# Nanobody variants against the YafQ toxin

The target is a bacterial YafQ family toxin from a type II toxin-antitoxin system.

Target sequence: MLEIFYTNQFKKDFKKAKKQGKNLEKLKEVLVLLQEQQTLPPKYKDHALTGNYIGTRECHIEPDWLLIYKIDGDKLILTLARIGSHSELFR

Starting nanobody, numbered sequentially rather than by an antibody scheme: QLQLVESGGGLVQAGGSMRLSCAASGFIDDYNMGWHRQAPGKQRELVAKIQGLLEFYDDSVKGRFTISRDNTKNTVYLQMNSLKVEDTAVYYCAALRIRRGYRYEYWGQGTQVTVSS

All structures and binding changes described here are computational predictions, not experimental observations.

(1) G52D brings essentially no predicted change in binding from the starting design. In CDR2, Gly52 only grazes the target's Tyr6, and aspartate merely brushes Tyr6 and Lys11, forming no salt bridge. New contacts from the binder's Asn32 and Gln51 yield no net benefit, and glycine stays.

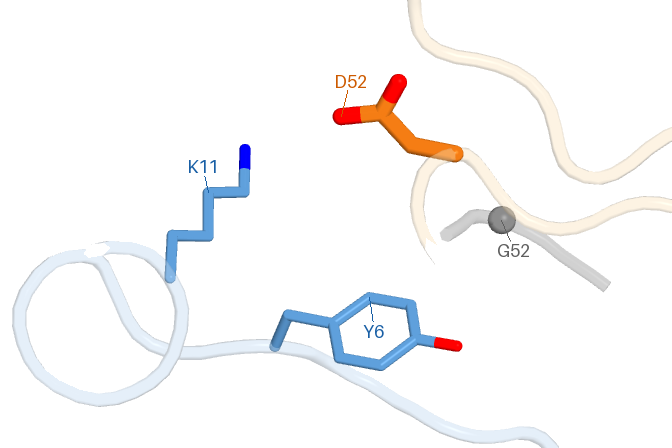
G52D beside target Tyr6 and Lys11, with the old residue in gray, the new side chain in orange and target residues in blue. Here and below, any dashes link polar atoms that lie close in one sampled model; only those that persist from model to model count as bonds in the text.

(2) The F56T/Y102R mutant should bind far more avidly than the starting design, and it becomes the best design so far. In CDR2, Phe56 lies against the target's helical Lys28 and Val32, whereas threonine meets Met1 in a shifted pose. The binder's Asp30 gains a salt bridge to target Lys11, and its Asn32 engages target Glu3 and the Ile4 backbone, while its Gln51, Leu53 and Leu54 give up some contacts. Position 102 in CDR3 makes no lasting contact before or after. The repositioning may explain the gain, but neither substitution can be credited alone.

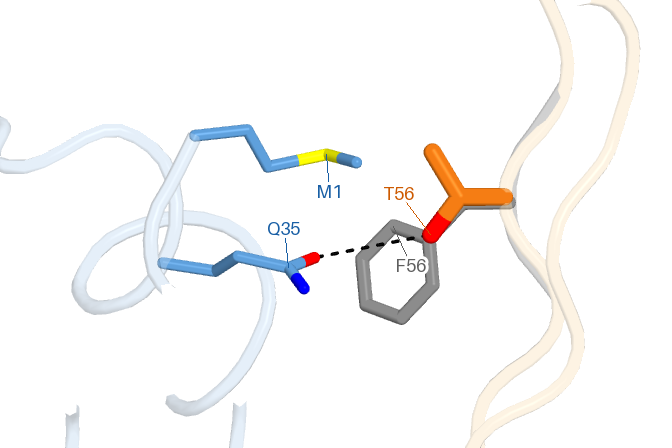
F56T near target Met1 and Gln35, with the two binders superimposed.

(3) By the model's reckoning, the Q51H/L53Y variant is a far weaker binder than the best design so far. In CDR2, Gln51 rests on the target's Ile4 and hydrogen-bonds to its backbone, while its own backbone bonds to target Tyr6. Binder Leu53 lies against target Phe14 and Lys28. With rings at both positions, no reliable binding arrangement emerges, perhaps because neither ring reproduces the original fit.

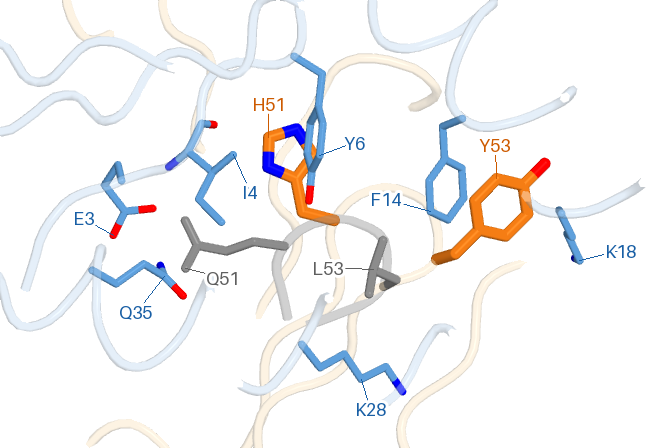
Q51H and L53Y among target Ile4, Tyr6, Phe14 and Lys28.

(4) For Q51L with L53F, the prediction is a large regression from the best design so far. The binder can no longer be placed with confidence. Leucine cannot make glutamine's side-chain hydrogen bond to the target's Ile4 backbone, and phenylalanine may be too bulky beside target Phe14. Either could be responsible.

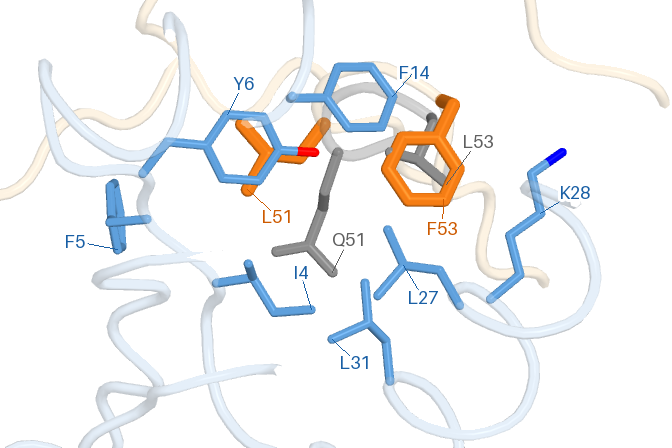
Q51L and L53F with target Ile4, Tyr6, Phe14 and Leu31.

(5) The L54S/G101Y mutant should bind far less avidly than the best design so far. Leu54 in CDR2 skims a largely nonpolar target patch that includes Ile4, Leu31 and Val32, while Gly101 in CDR3 sits lightly by target Lys75 and Ile77. The variant has no dependable pose. Serine may remove useful hydrophobic cover, or tyrosine may crowd the loop.

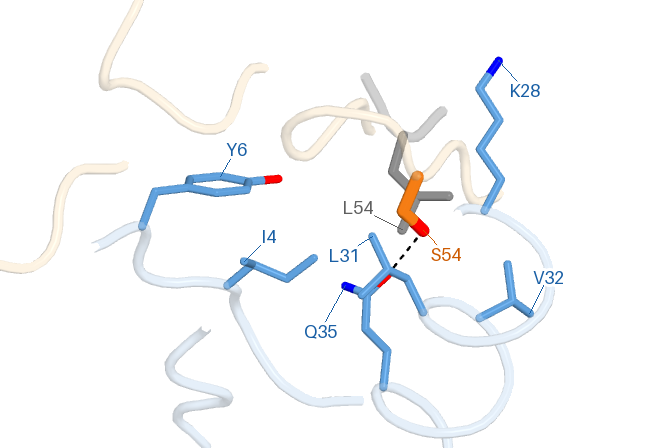
L54S facing target Ile4, Tyr6, Leu31 and Val32.

(6) The model rates the L54Y/R99S variant a far weaker binder than the best design so far. No convincing complex forms. Arg99 in CDR3, salt-bridged to target Glu3 in the starting design, has no stable partner in the current pose. Suspicion therefore leans toward the larger side chain at binder position 54, although the two effects are not separated.

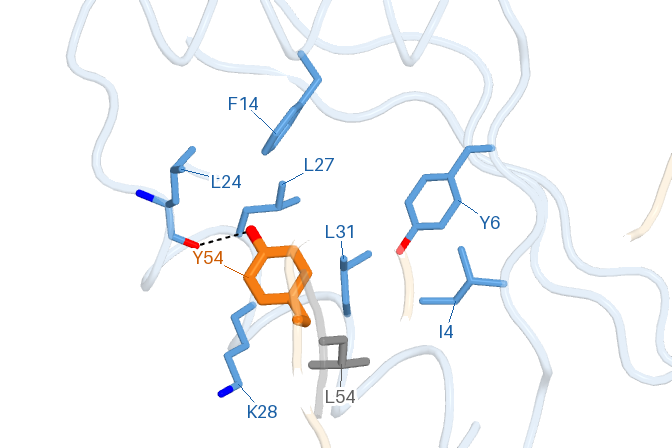
L54Y with target Tyr6, Phe14, Leu27 and Leu31.

(7) K49N with L53M is predicted to be a steep step down from the best design so far. Lys49 in CDR2 forms a salt bridge with the target's Glu3, which the shorter, neutral asparagine cannot supply. Methionine keeps position 53 hydrophobic but loses leucine's branched shape against target Phe14. The variant's placement is too uncertain to show which matters more.

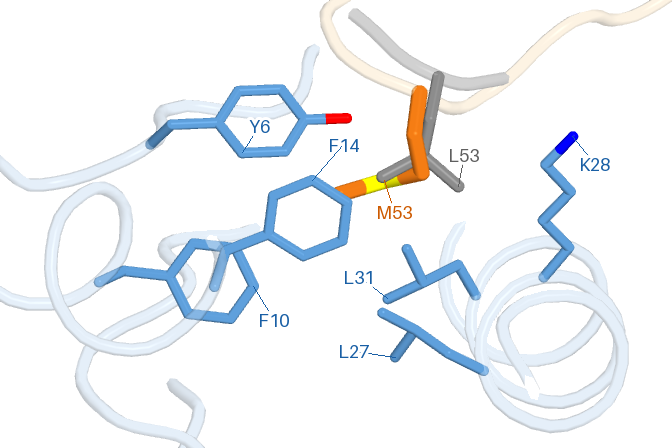
L53M among target Phe10, Phe14, Leu27 and Leu31.

(8) The L54F mutant should hold the target far less tightly than the best design so far. This substitution alone leaves the binder without a well-defined pose. Leu54 touches the target only lightly, yet added hydrophobic bulk is harmful, which suggests that an aromatic ring does not fit between the target's strand and helix.

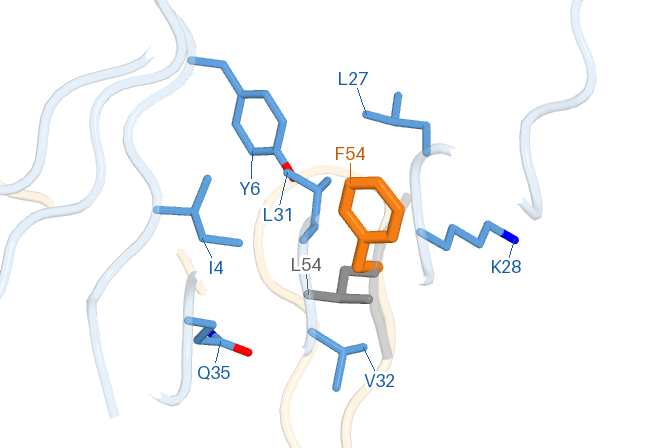
L54F, with the designs superimposed, near target Ile4, Tyr6, Lys28 and Leu31.

(9) By the model's reckoning, the K49D variant binds far more weakly than the best design so far. The lysine that pairs with target Glu3 becomes a carboxylate, and no trustworthy pose remains. Replacing attraction with like-charge repulsion is the likely cause.

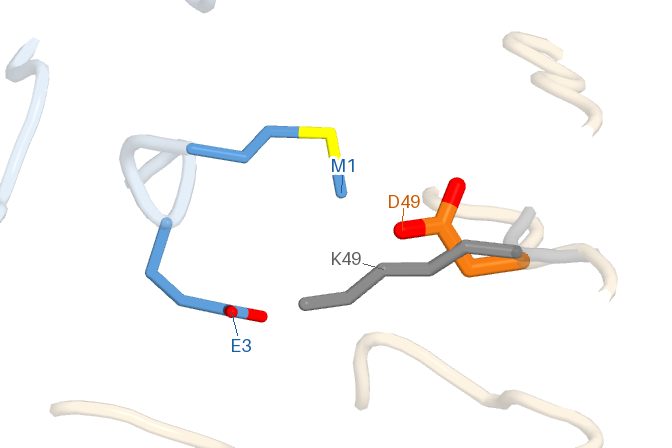
K49D, with the designs superimposed, beside target Met1 and Glu3.

(10) I98L with R103S gives a predicted regression from the best design so far. In CDR3, Leu98 covers the same target strand residues as isoleucine: Glu3, Phe5 and Ile77. Ser103 loses arginine's glancing contact with target Glu3, Lys75 and Leu76. These small differences do not clearly explain the decline.

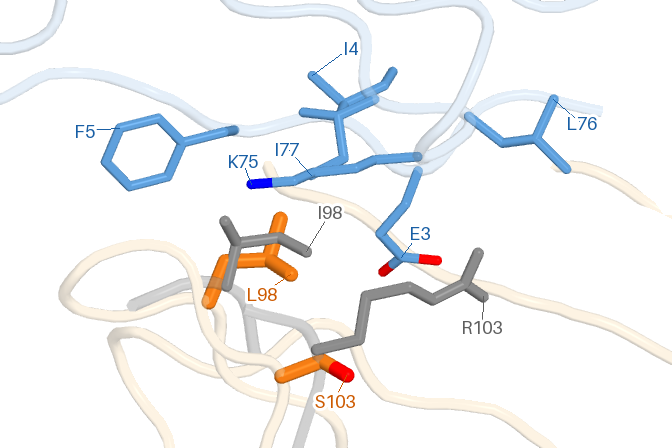
I98L and R103S against target Glu3, Phe5, Lys75, Leu76 and Ile77.

(11) The L96I mutant should bind more avidly than the best design so far, and it is carried forward. Both side chains at this CDR3 position press against the target's Glu3, so the contacts do not account for the gain. Isoleucine branches closer to the backbone and may steady the local conformation.

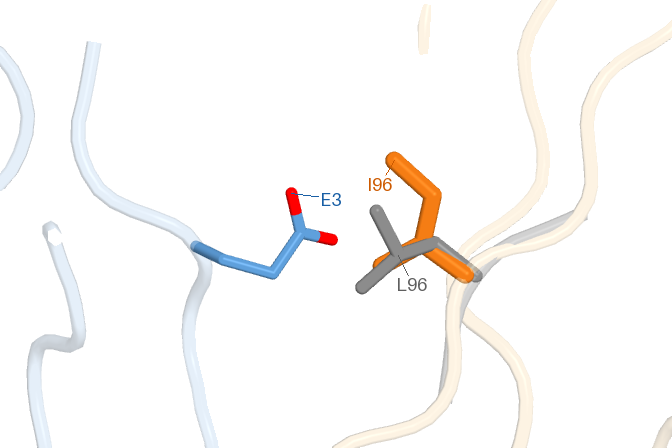
L96I next to target Glu3.

(12) The model finds the T56V/G101A variant about as good a binder as the best design so far. Val56 sits more fully on the target's Met1 than threonine does, and Ala101 keeps glycine's backbone hydrogen bond to target Lys75. The binder's Gln51 and Leu53 gain hydrogen bonds, but added contacts need not mean added affinity. Neither substitution is kept.

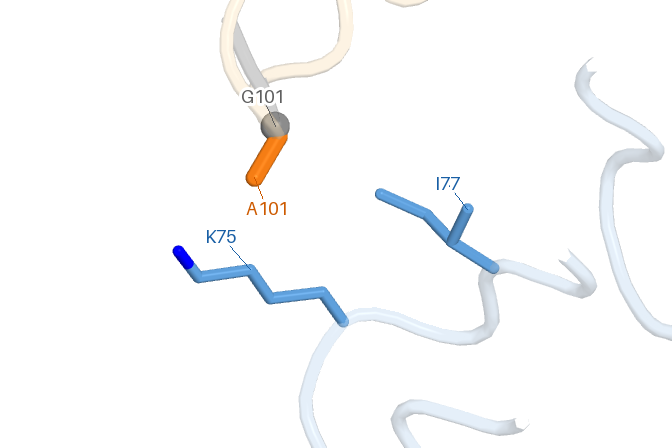
G101A beside target Lys75 and Ile77.

(13) For I98E with R103Y, predicted binding falls far below that of the best design so far. Glu98 still touches the target's Phe5 but loses Glu3 and Ile77. Tyr103 also meets Phe5, giving up the hydrogen bond that Arg103 now makes to the target's Leu76 backbone. That loss may contribute, as may placing an acid on a hydrophobic patch beside target Glu3.

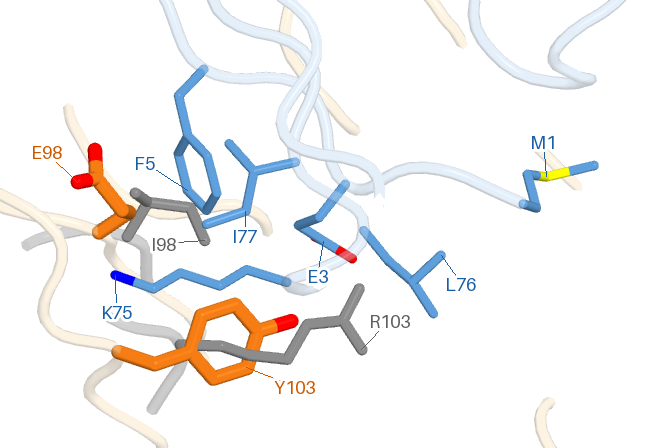
I98E and R103Y with target Glu3, Phe5, Leu76 and Ile77.

(14) The N32K/R103K mutant should bind far less avidly than the best design so far. Asn32 in CDR1 fits against the target's Glu3 and hydrogen-bonds to it and to the Ile4 backbone. Lysine may be too long for that role, however suitable its charge. With no reliable pose, and with the binder's Arg103 also replaced, this remains an inference.

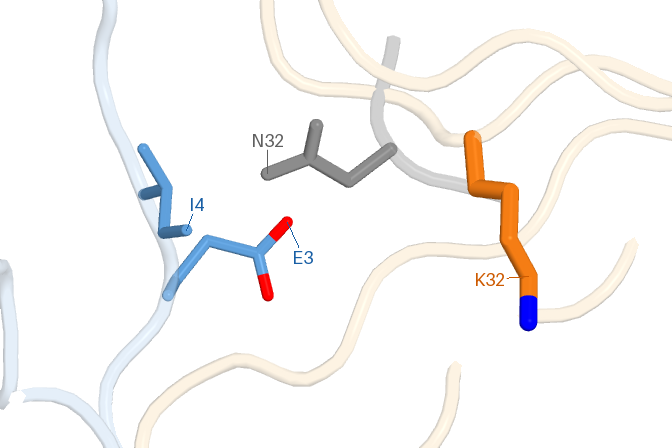
N32K beside target Glu3 and Ile4.

(15) By the model's reckoning, the Q51Y/I96L variant is a far weaker binder than the best design so far. It has no settled position on the target. Restoring Leu96 beside target Glu3 undoes an earlier gain, but designs with that leucine can still dock, so the tyrosine replacing glutamine against target Ile4 is the likelier culprit.

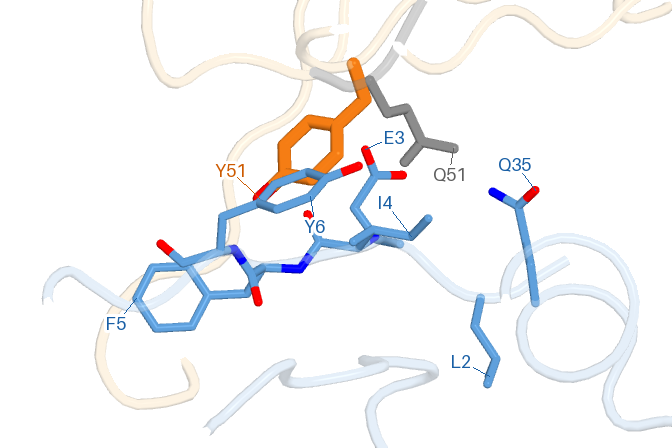
Q51Y, with the designs superimposed, near target Glu3, Ile4, Phe5 and Tyr6.

(16) Q51Y alone is predicted to be a large regression from the best design so far. The binder again lacks a credible pose, even with Ile96 in place. Tyrosine probably cannot both lie against the target's Ile4 and hydrogen-bond to its backbone as the slender glutamine does.

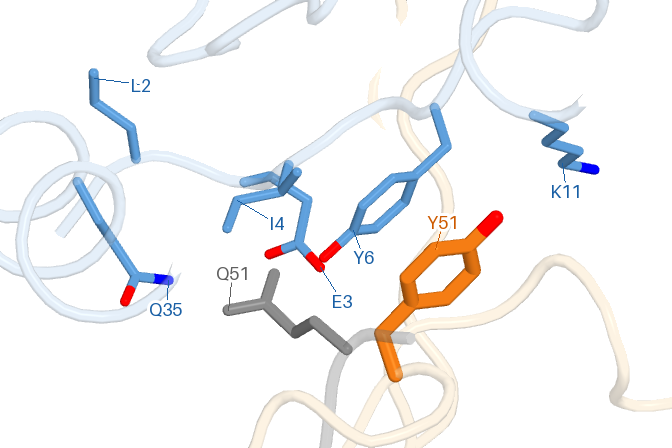
Q51Y, with the designs superimposed, among target Ile4, Tyr6, Lys11 and Gln35.

(17) The K49N/R103Q mutant should bind far less tightly than the best design so far. Neutral amides replace the lysine paired with target Glu3 and the arginine bonded to the target's Leu76 backbone, and the complex becomes ill defined. The result fits a need for positive charge in this region without isolating either position.

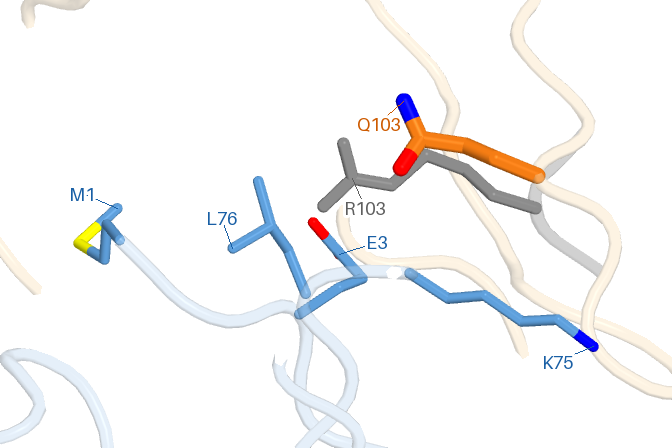
R103Q, with the designs superimposed, near target Glu3, Lys75 and Leu76.

(18) The model rates the I98V/R103K variant a stronger binder than the best design so far, and both substitutions are kept. The smaller Val98 preserves contact with the target's Glu3, Phe5 and Ile77. Lys103 retains arginine's hydrogen bond to the target's Leu76 backbone, adds one to the Lys75 backbone, and nestles against Glu3, Leu76 and Ile77. This closer fit may explain the gain, though valine could share the credit. It also points to N32K as the likely liability in variant 14.

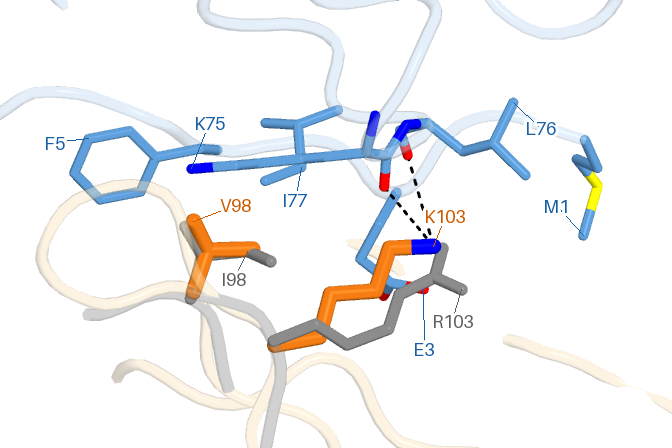
I98V and R103K with target Glu3, Phe5, Lys75, Leu76 and Ile77.

(19) I96R with G101M brings a large predicted loss relative to the best design so far. Arg96 still lies on the target's Glu3, but the binder loses the Lys49 salt bridge to that residue and the Gln51 hydrogen bond to target Ile4. Met101 trades glycine's backbone hydrogen bond to target Lys75 for packing against Asp72, Lys75 and Ile77. The longer side chains seem to disturb more valuable interactions than they add.

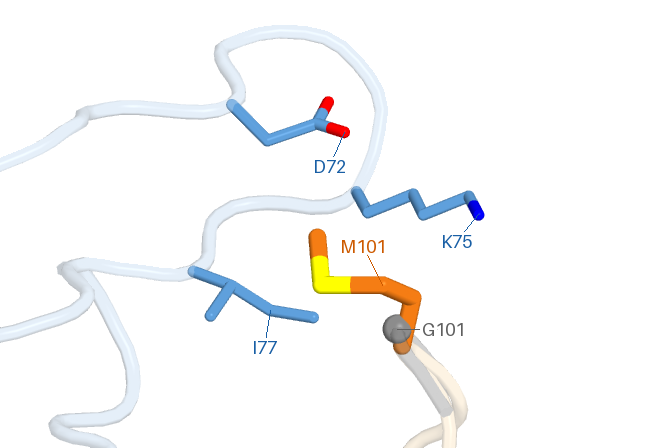
G101M against target Asp72, Lys75 and Ile77.

The best design overall is variant 18, which carries F56T, L96I, I98V, Y102R and R103K. It has a confidently modelled interface and is predicted to bind far better than the starting nanobody.

Final sequence: QLQLVESGGGLVQAGGSMRLSCAASGFIDDYNMGWHRQAPGKQRELVAKIQGLLETYDDSVKGRFTISRDNTKNTVYLQMNSLKVEDTAVYYCAAIRVRRGRKYEYWGQGTQVTVSS

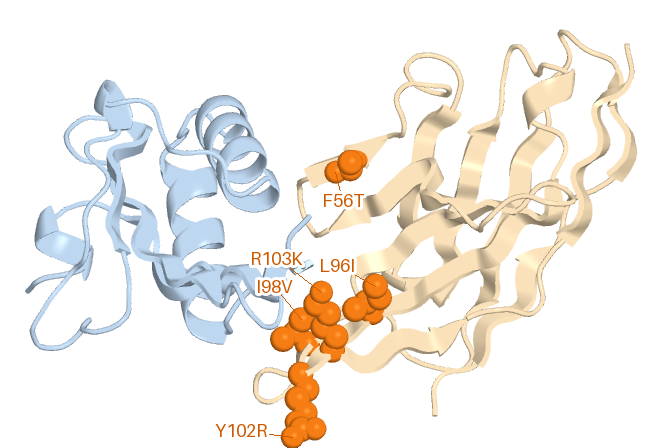
The final complex, with the target in pale blue, the binder in pale orange and the side chains that differ from the start as orange spheres.

The predictions favor a binder that grips the target's strand from Glu3 to Tyr6. Binder Lys49 supplies a positive charge for Glu3, while the amides of binder Asn32 and Gln51 hydrogen-bond to the Ile4 backbone. On the helical side, binder Asp30 pairs with target Lys11, and Leu53 covers target Phe14, Lys28 and Leu31, with leucine also preferred at binder position 54. Threonine and valine serve about equally at position 56.

In CDR3, the predictions favor compact, branched hydrophobic residues at 96 and 98 over target Glu3, Phe5 and Ile77. They also favor glycine or alanine at 101 and, alongside Val98, a lysine at 103 that reaches the backbone of target Lys75 and Leu76. They most clearly disfavor an acid at binder position 49 and aromatic rings at 51 or 54. Paired substitutions also caution against replacing Leu53, lengthening 32 or 96, placing an acid at 98, adding bulk at 101, or removing the charge at 49 or 103.